# Nanobody against a Gadoidei mannan-binding lectin: mutant notes

The target was a mannan-binding lectin from Gadoidei, a protein of a type that recognises mannose-rich sugars. The binder was a nanobody, a single antibody domain that reaches its target mainly through three loops, CDR1 to CDR3. Structures and outcomes alike were computed, and nothing here has been checked at the bench.

Target sequence: MNKNSISTNEEMLHGEFLKSLNGNYRAVFQIDSNLVIYGTTALWHTDTAQTTGVRLVLQDDGNLVMVTHKKSIVWNTETKDKQVSQRMRLTLTDAGYLEITRDGEKIWTSENSKGTKP

Starting binder sequence: EVQLVESGGGLVQPGGSLRLSCAASGRTFSTAAMAWFRQAPGQEREFVAGIIWFIDMTLYADSVRGRFTNSRDNSKNTLYLQMNSLRAEDTAVYYCAAQVNALRGLVNNPSVYDYWGQGTLVTVSS

The two are predicted to dock like this:
Amino acid sequence: MNKNSISTNEEMLHGEFLKSLNGNYRAVFQIDSNLVIYGTTALWHTDTAQTTGVRLVLQDDGNLVMVTHKKSIVWNTETKDKQVSQRMRLTLTDAGYLEITRDGEKIWTSENSKGTKP
Amino acid sequence: EVQLVESGGGLVQPGGSLRLSCAASGRTFSTAAMAWFRQAPGQEREFVAGIIWFIDMTLYADSVRGRFTNSRDNSKNTLYLQMNSLRAEDTAVYYCAAQVNALRGLVNNPSVYDYWGQGTLVTVSS
Repeated sequence: MNKNSISTNEEMLHGEFLKSLNGNYRAVFQIDSNLVIYGTTALWHTDTAQTTGVRLVLQDDGNLVMVTHKKSIVWNTETKDKQVSQRMRLTLTDAGYLEITRDGEKIWTSENSKGTKP
Repeated sequence: EVQLVESGGGLVQPGGSLRLSCAASGRTFSTAAMAWFRQAPGQEREFVAGIIWFIDMTLYADSVRGRFTNSRDNSKNTLYLQMNSLRAEDTAVYYCAAQVNALRGLVNNPSVYDYWGQGTLVTVSS
């Protein structure tokens, strides 16, 4: 898998990763359920290791959620909106951070957020 | 059981080079990550460099970036550390570590590694 992004309602499963276009970064949804951005070192993570999250989903309501088999949320970006969008995108940038855009507009970045564990 | 055997340490002058090797042997497992750590007397064990196997990604501590190169030989399940432009502060015992089966925690965290070698001494001195 060599893509740098996922789109509306797409998901990542354990072991899947995004790769930045310049090749310098990986965002890995690890088997321990942690989501980690690796560059020259581990740069950022959700701190969800050893939780029961099994899917990371970019929802059309704007929220990026990590959920269990029973659909309980173990982590999310808290970017839910009342209006849905079919133009959601989660991108691992060439600067080494994750970014969510809604209809082309940046609404969240890992540069200034660790997300929320409810 | 996995065994890790480091080699290649020794005495070298500042500005010199050394190449460390870490050979992994034992029962057949999927290697998830391998890394080099080092420990100087009176110091905590510090991350040097690592490789996440399945995504082919190499990571480096800031103190060694540009001077050290991590590489691997999948056919021999061996990790190499090419150390160039060595400095006195690089003097330490260098340890190889491995995670098997699944990637866990953060690769630069020593507590997540399942197996450790016995270490090889690198001394950088005039």

Both chains are numbered sequentially from their first residue.

## The site

The region of interest on the target was a patch of strands with loops at its edge. Phe17, Val28, Val36 and Tyr38 offered apolar or aromatic surface, while Arg26, Gln30 and His45 added polar groups. The nearby loops contributed Asn24, Ile31, Asp32 and the run from Gly39 to Ala42. Such a surface could suit apolar side chains with hydrogen bonds around them. The starting binder had no reliably predicted placement on it. In what follows, "the template" is the best design so far, and each mutant was made from it.

## A102G

This substitution removed the methyl group of Ala102 in CDR3. With A102G, the binder was predicted to hold on to the target more tightly than the starting template did, a plain gain. Ala102 had no dependable modelled contacts to compare; Gly102 made only slight contact with target Ile31. Glycine allows the backbone more freedom, which may have helped the loop settle. A102G became the new template.

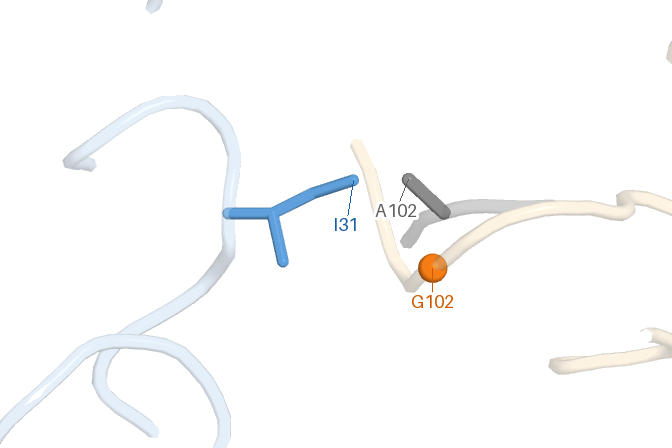
Close-up of A102G, with the old side chain in gray, the new residue in orange and target Ile31 in blue. The close-ups each come from a single predicted structure, whose polar contacts are dashed; the text counts only contacts that most of the models share.

## V107E

Here an apolar CDR3 residue was exchanged for a longer, negatively charged one. Predicted binding for the V107E mutant showed a large loss relative to the template. Val107 had packed against target Tyr38, whereas the mutant had no reliable placement. Putting a charge where an apolar side chain had met an aromatic ring may have been unfavorable in this template, which was kept.

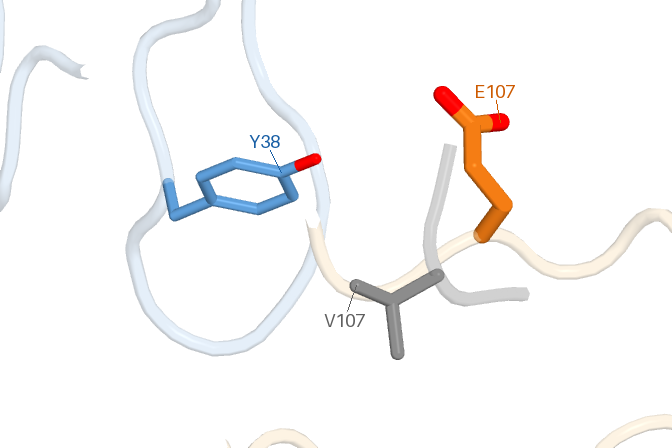
Close-up of V107E laid onto the earlier design's pose, with target Tyr38.

## M57Y

Met57 lay in CDR2, and the substitution gave it a bulkier aromatic side chain with a hydroxyl. The predicted verdict on M57Y was unfavorable, a plain loss. Met57 had packed on target Arg26 and Gly39. Tyr57 kept both, added packing on Asn24 and Tyr38, and its side chain hydrogen-bonded to the backbone of Asn24, Tyr38 and Gly39. Elsewhere, however, binder Phe54 lost its packing on Phe17 and Val28, and the backbone of binder Ile55 lost its hydrogen bond to Arg26. The larger side chain may have gained its own contacts at its neighbours' expense. The template stayed as it was.

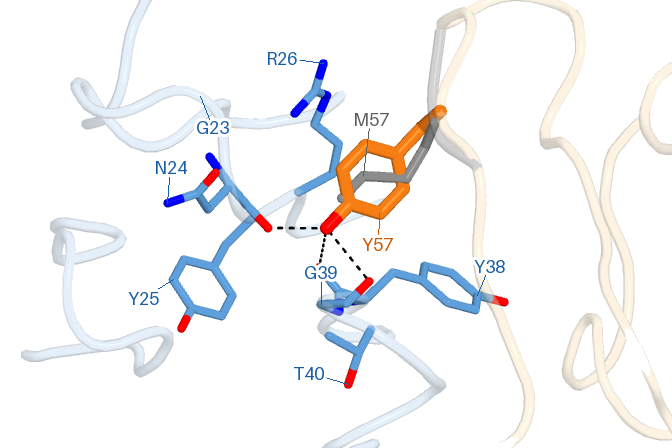
Close-up of M57Y, with target residues Gly23, Asn24, Tyr25, Arg26, Tyr38, Gly39 and Thr40.

## G105A

This substitution added a single methyl group to Gly105 in CDR3. After G105A, the binder was predicted to hold on far more loosely than the template. The backbone of Gly105 had hydrogen-bonded to target Gln30, Asp32 and Tyr38; no reliable placement remained for Ala105. Even a small side chain may have been too much here. The template was retained.

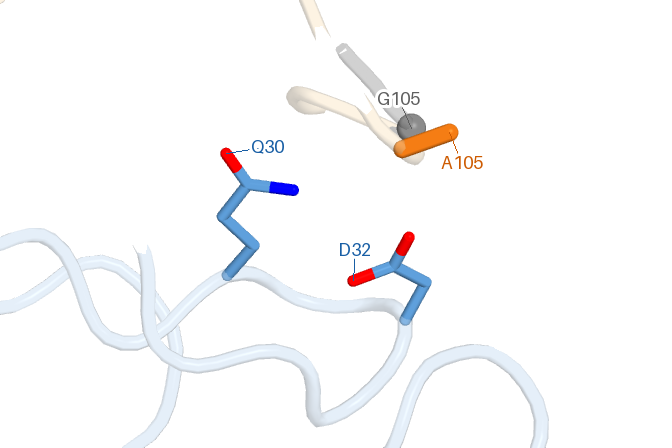
Close-up of G105A, with target residues Gln30 and Asp32.

## L106I

Leu106, also in CDR3, was replaced by an apolar side chain of the same size but different branching. The L106I mutant came out at predicted parity with the template. Leu106 had packed on target Val36 and His45; Ile106 kept His45 and exchanged Val36 for Ala42. Similar bulk and greasiness probably explained the similar result. The template was not changed.

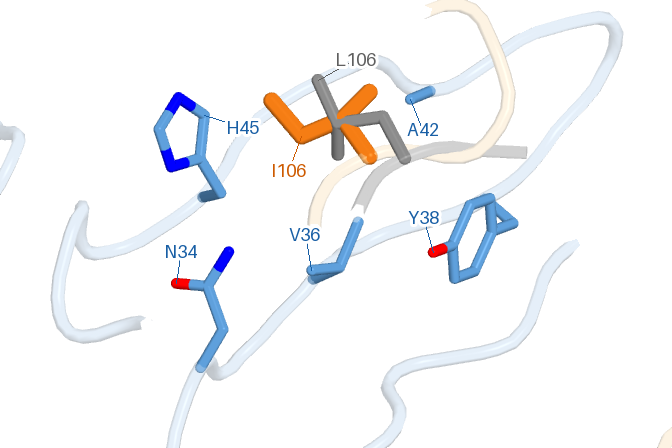
Close-up of L106I, with target residues Asn34, Val36, Tyr38, Ala42 and His45.

## G105V

The same glycine was now given a larger, branched side chain. The predicted binding verdict on G105V was strongly unfavorable. As with alanine, the glycine's backbone hydrogen bonds to target Gln30, Asp32 and Tyr38 had no dependable counterpart in the mutant. Both results fit a position with little tolerance for any side chain. The template remained in place.

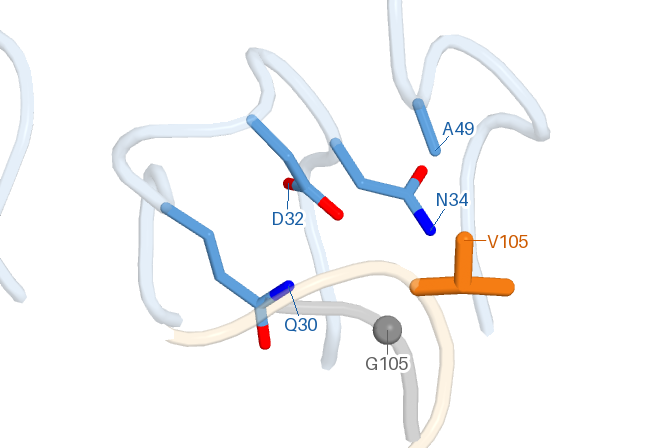
Close-up of G105V, with target residues Gln30, Asp32, Asn34 and Ala49.

## I55Q

In CDR2, this substitution exchanged an apolar side chain for a polar amide. With I55Q, the binder was predicted to hold on to the target far more loosely than the template did. Ile55 had packed on target Phe17, Arg26 and Val28, and its backbone had hydrogen-bonded to Arg26. No reliable placement was found for Gln55. A polar side chain was probably a poor match for Phe17 and Val28. The template was kept.

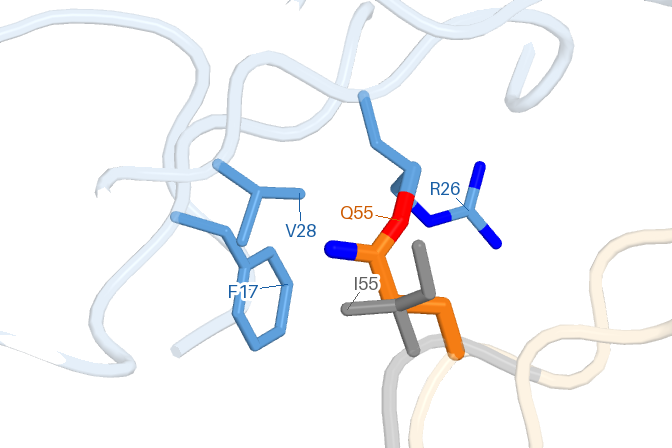
Close-up of I55Q, with target residues Phe17, Arg26 and Val28.

## D56Q

Next along CDR2, a negatively charged residue became a neutral, slightly longer one. Predicted binding for the D56Q mutant was a plain gain over the template. The contact itself did not change: the backbone of residue 56 hydrogen-bonded to target Arg26 before and after. The listed contacts therefore did not explain the improvement. D56Q joined A102G in the new template.

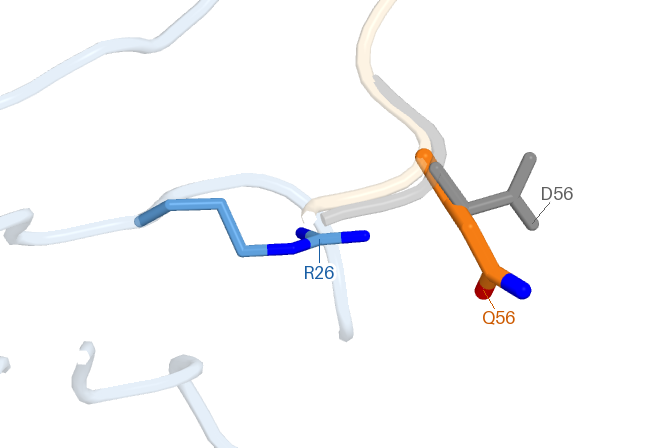
Close-up of D56Q, with target Arg26.

## L103S

Leu103 of CDR3 was shortened to a small, polar serine. The predicted verdict on L103S was unfavorable by a wide margin. Leu103 had packed on target Gln30 and Tyr38. Ser103 still packed on Gln30 and gained a backbone-to-backbone hydrogen bond with Ile31, but its contact with Tyr38 was gone. Losing apolar bulk against that ring may have cost more than the new bond returned. The template was unchanged.

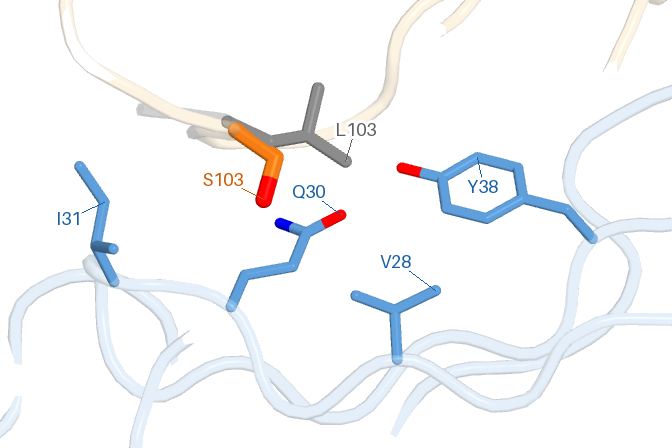
Close-up of L103S, with target residues Val28, Gln30, Ile31 and Tyr38.

## V107E, revisited

The earlier substitution was made again, now in a template that also carried D56Q. This time the V107E mutant was predicted to hold on more tightly than the template, a plain gain. Val107 had packed on target Tyr38; Glu107 packed on Thr41 instead, and its side chain hydrogen-bonded to the backbone of Ala42. A polar partner for the acid plausibly helped. The two templates differed only at residue 56, but the contacts did not show why that should reverse the outcome. V107E was carried forward.

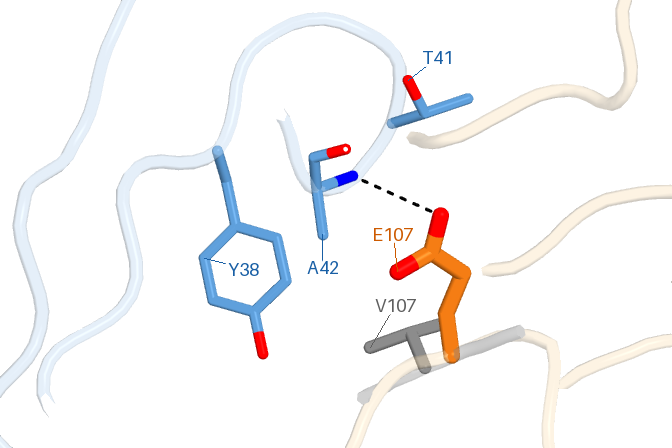
Close-up of V107E, with target residues Tyr38, Thr41 and Ala42.

## L103Y

Leu103 was tried next as a large aromatic residue with a hydroxyl. Predicted binding for the L103Y mutant was a large loss relative to the template. The leucine's packing on target Gln30 and Tyr38 gave way to no reliable placement. Tyrosine may have been too bulky for the space leucine occupied. The template stood.

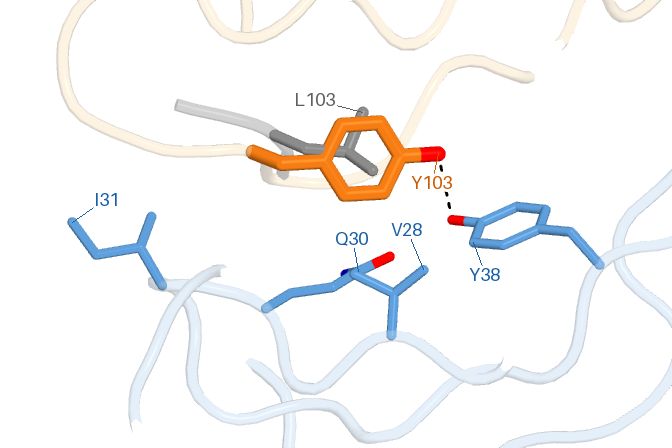
Close-up of L103Y, with target residues Val28, Gln30, Ile31 and Tyr38.

## N109E

Further along CDR3, a neutral polar residue was replaced by a negatively charged one. The predicted verdict on N109E was favorable, a plain gain. Neither Asn109 nor Glu109 made a steady contact with the target, so the interface offered no direct explanation. The substitution was added to the template.

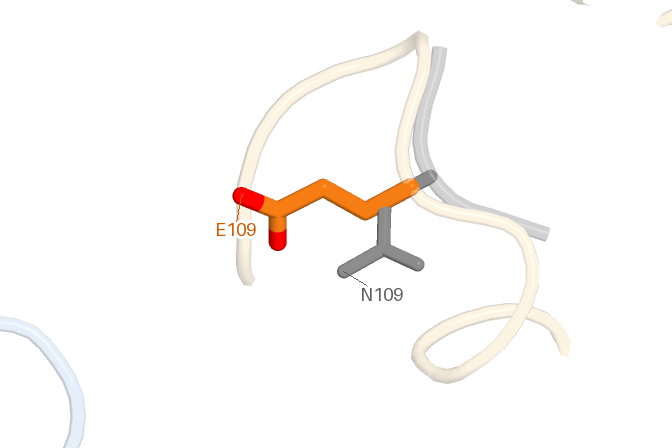
Close-up of N109E, where no target residue was close enough to be drawn.

## F29S

Phe29 sat in CDR1, away from the target, and was replaced by a small polar residue. With F29S, the binder was predicted to hold on far more loosely than the template did. Phe29 had made no steady target contact, and the mutant had no reliable placement. Losing a large apolar side chain may have disturbed the binder itself, though the contacts could not confirm this. The template was kept.

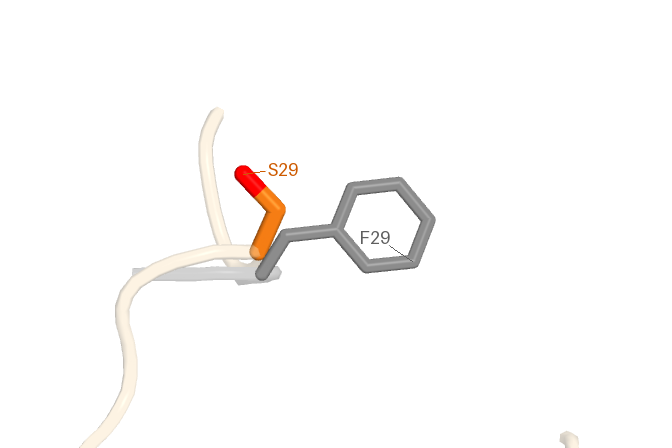
Close-up of F29S laid onto the earlier design's pose, where no target residue was close enough to be drawn.

## L106A

Leu106 was cut back to a single methyl group. Predicted binding for the L106A mutant was a large loss relative to the template. Packing on target Val36 and His45 disappeared, leaving Ala106 with a marginal contact to Tyr38, and neighbouring Glu107 lost its packing on Thr41. Isoleucine had been tolerated here, so apolar bulk was probably what mattered. The template did not change.

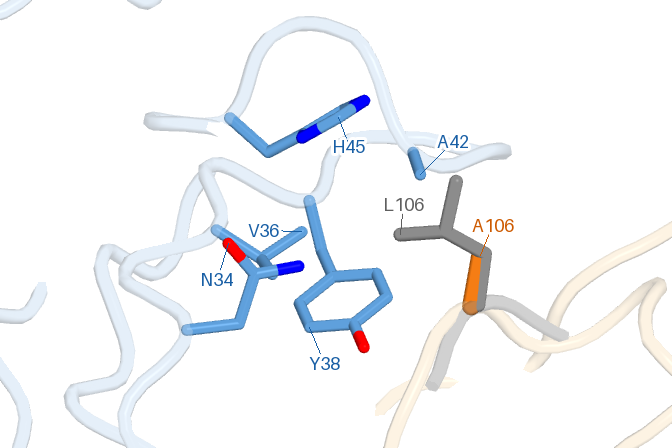
Close-up of L106A, with target residues Asn34, Val36, Tyr38, Ala42 and His45.

## L103N

This substitution put a polar amide in place of Leu103. The predicted verdict on L103N was strongly unfavorable. No reliable placement replaced the leucine's packing on target Gln30 and Tyr38. Asparagine is close to leucine in size, so its polarity was the likelier problem. The template was retained.

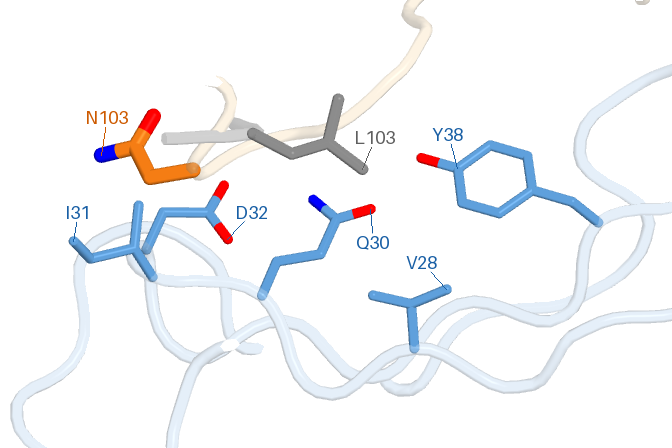
Close-up of L103N laid onto the earlier design's pose, with target residues Val28, Gln30, Ile31, Asp32 and Tyr38.

## R104K

Arg104 in CDR3 was exchanged for the other long, positively charged residue. After R104K, the binder was predicted to hold on about as tightly as the template. Both side chains packed on target Ile31 and Asp32. Keeping the length and positive charge, which suits a site beside an aspartate, probably preserved the outcome. The template stayed in use.

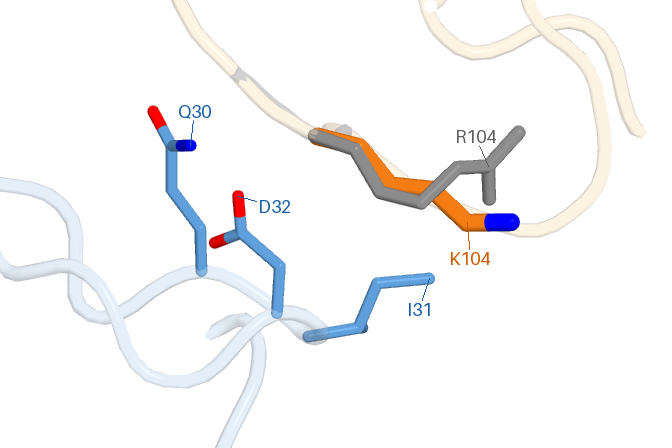
Close-up of R104K, with target residues Gln30, Ile31 and Asp32.

## I52T

Ile52 in CDR2 was replaced by a smaller side chain carrying a hydroxyl. Predicted binding for the I52T mutant was a large loss relative to the template. Ile52 had packed on target Tyr38; the mutant had no reliable placement. Reduced apolar contact with the ring was a plausible cause. The template was left unchanged.

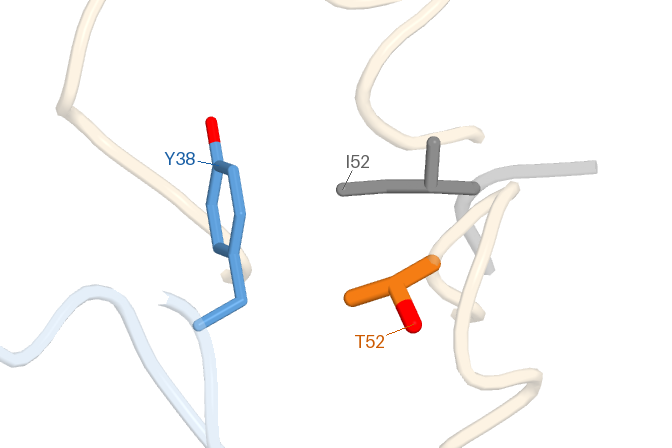
Close-up of I52T, with target Tyr38.

## The best design

The overall best was the A102G/D56Q/V107E/N109E design, predicted to bind far better than the starting binder and with a confidently modelled interface.

Final binder sequence: EVQLVESGGGLVQPGGSLRLSCAASGRTFSTAAMAWFRQAPGQEREFVAGIIWFIQMTLYADSVRGRFTNSRDNSKNTLYLQMNSLRAEDTAVYYCAAQVNGLRGLENEPSVYDYWGQGTLVTVSS

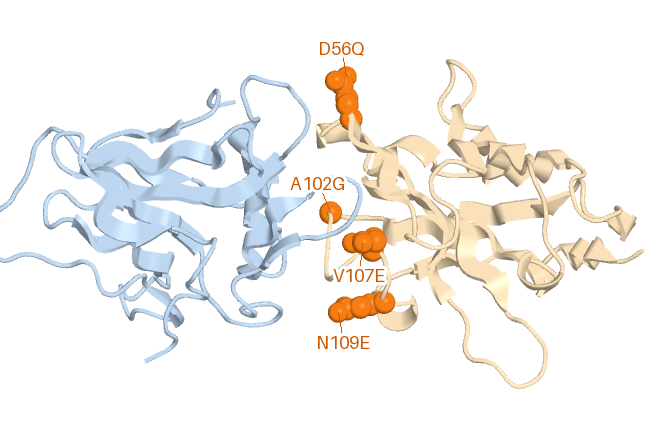
The whole final complex, with the target in pale blue, the binder in pale orange and the side chains that differ from the start as orange spheres.

## What this target wants from a binder

The predictions favored an apolar core supplied by CDR2 and CDR3. Ile52 and Leu103 met target Tyr38, Ile55 covered Phe17 and Val28, and Leu106 packed on Val36 and His45. Polar replacements at 52, 55 and 103 all fared badly. Position 103 also rejected tyrosine, so leucine was the only residue tried there that worked. Position 106 accepted isoleucine but not alanine, which points to a need for bulk.

Gly105 was best left alone, since its backbone bonded to Gln30, Asp32 and Tyr38 and neither alanine nor valine was tolerated. At 104, a long positive side chain beside Ile31 and Asp32 was favored, with arginine and lysine equivalent. Met57 was preferred to tyrosine, whose extra contacts came with losses at Phe54 and Ile55.

Around the edge, Glu107 could reach Thr41 and Ala42, but its benefit appeared only once D56Q was present, so it should not be assumed to transfer to other templates. D56Q and N109E helped without a visible contact to explain them, and A102G brought only a slight one. Phe29 was worth keeping although it did not touch the target. Phe54, Leu59, Tyr60 and Arg65 also contributed modelled contacts, but none was substituted, so their importance remained untested.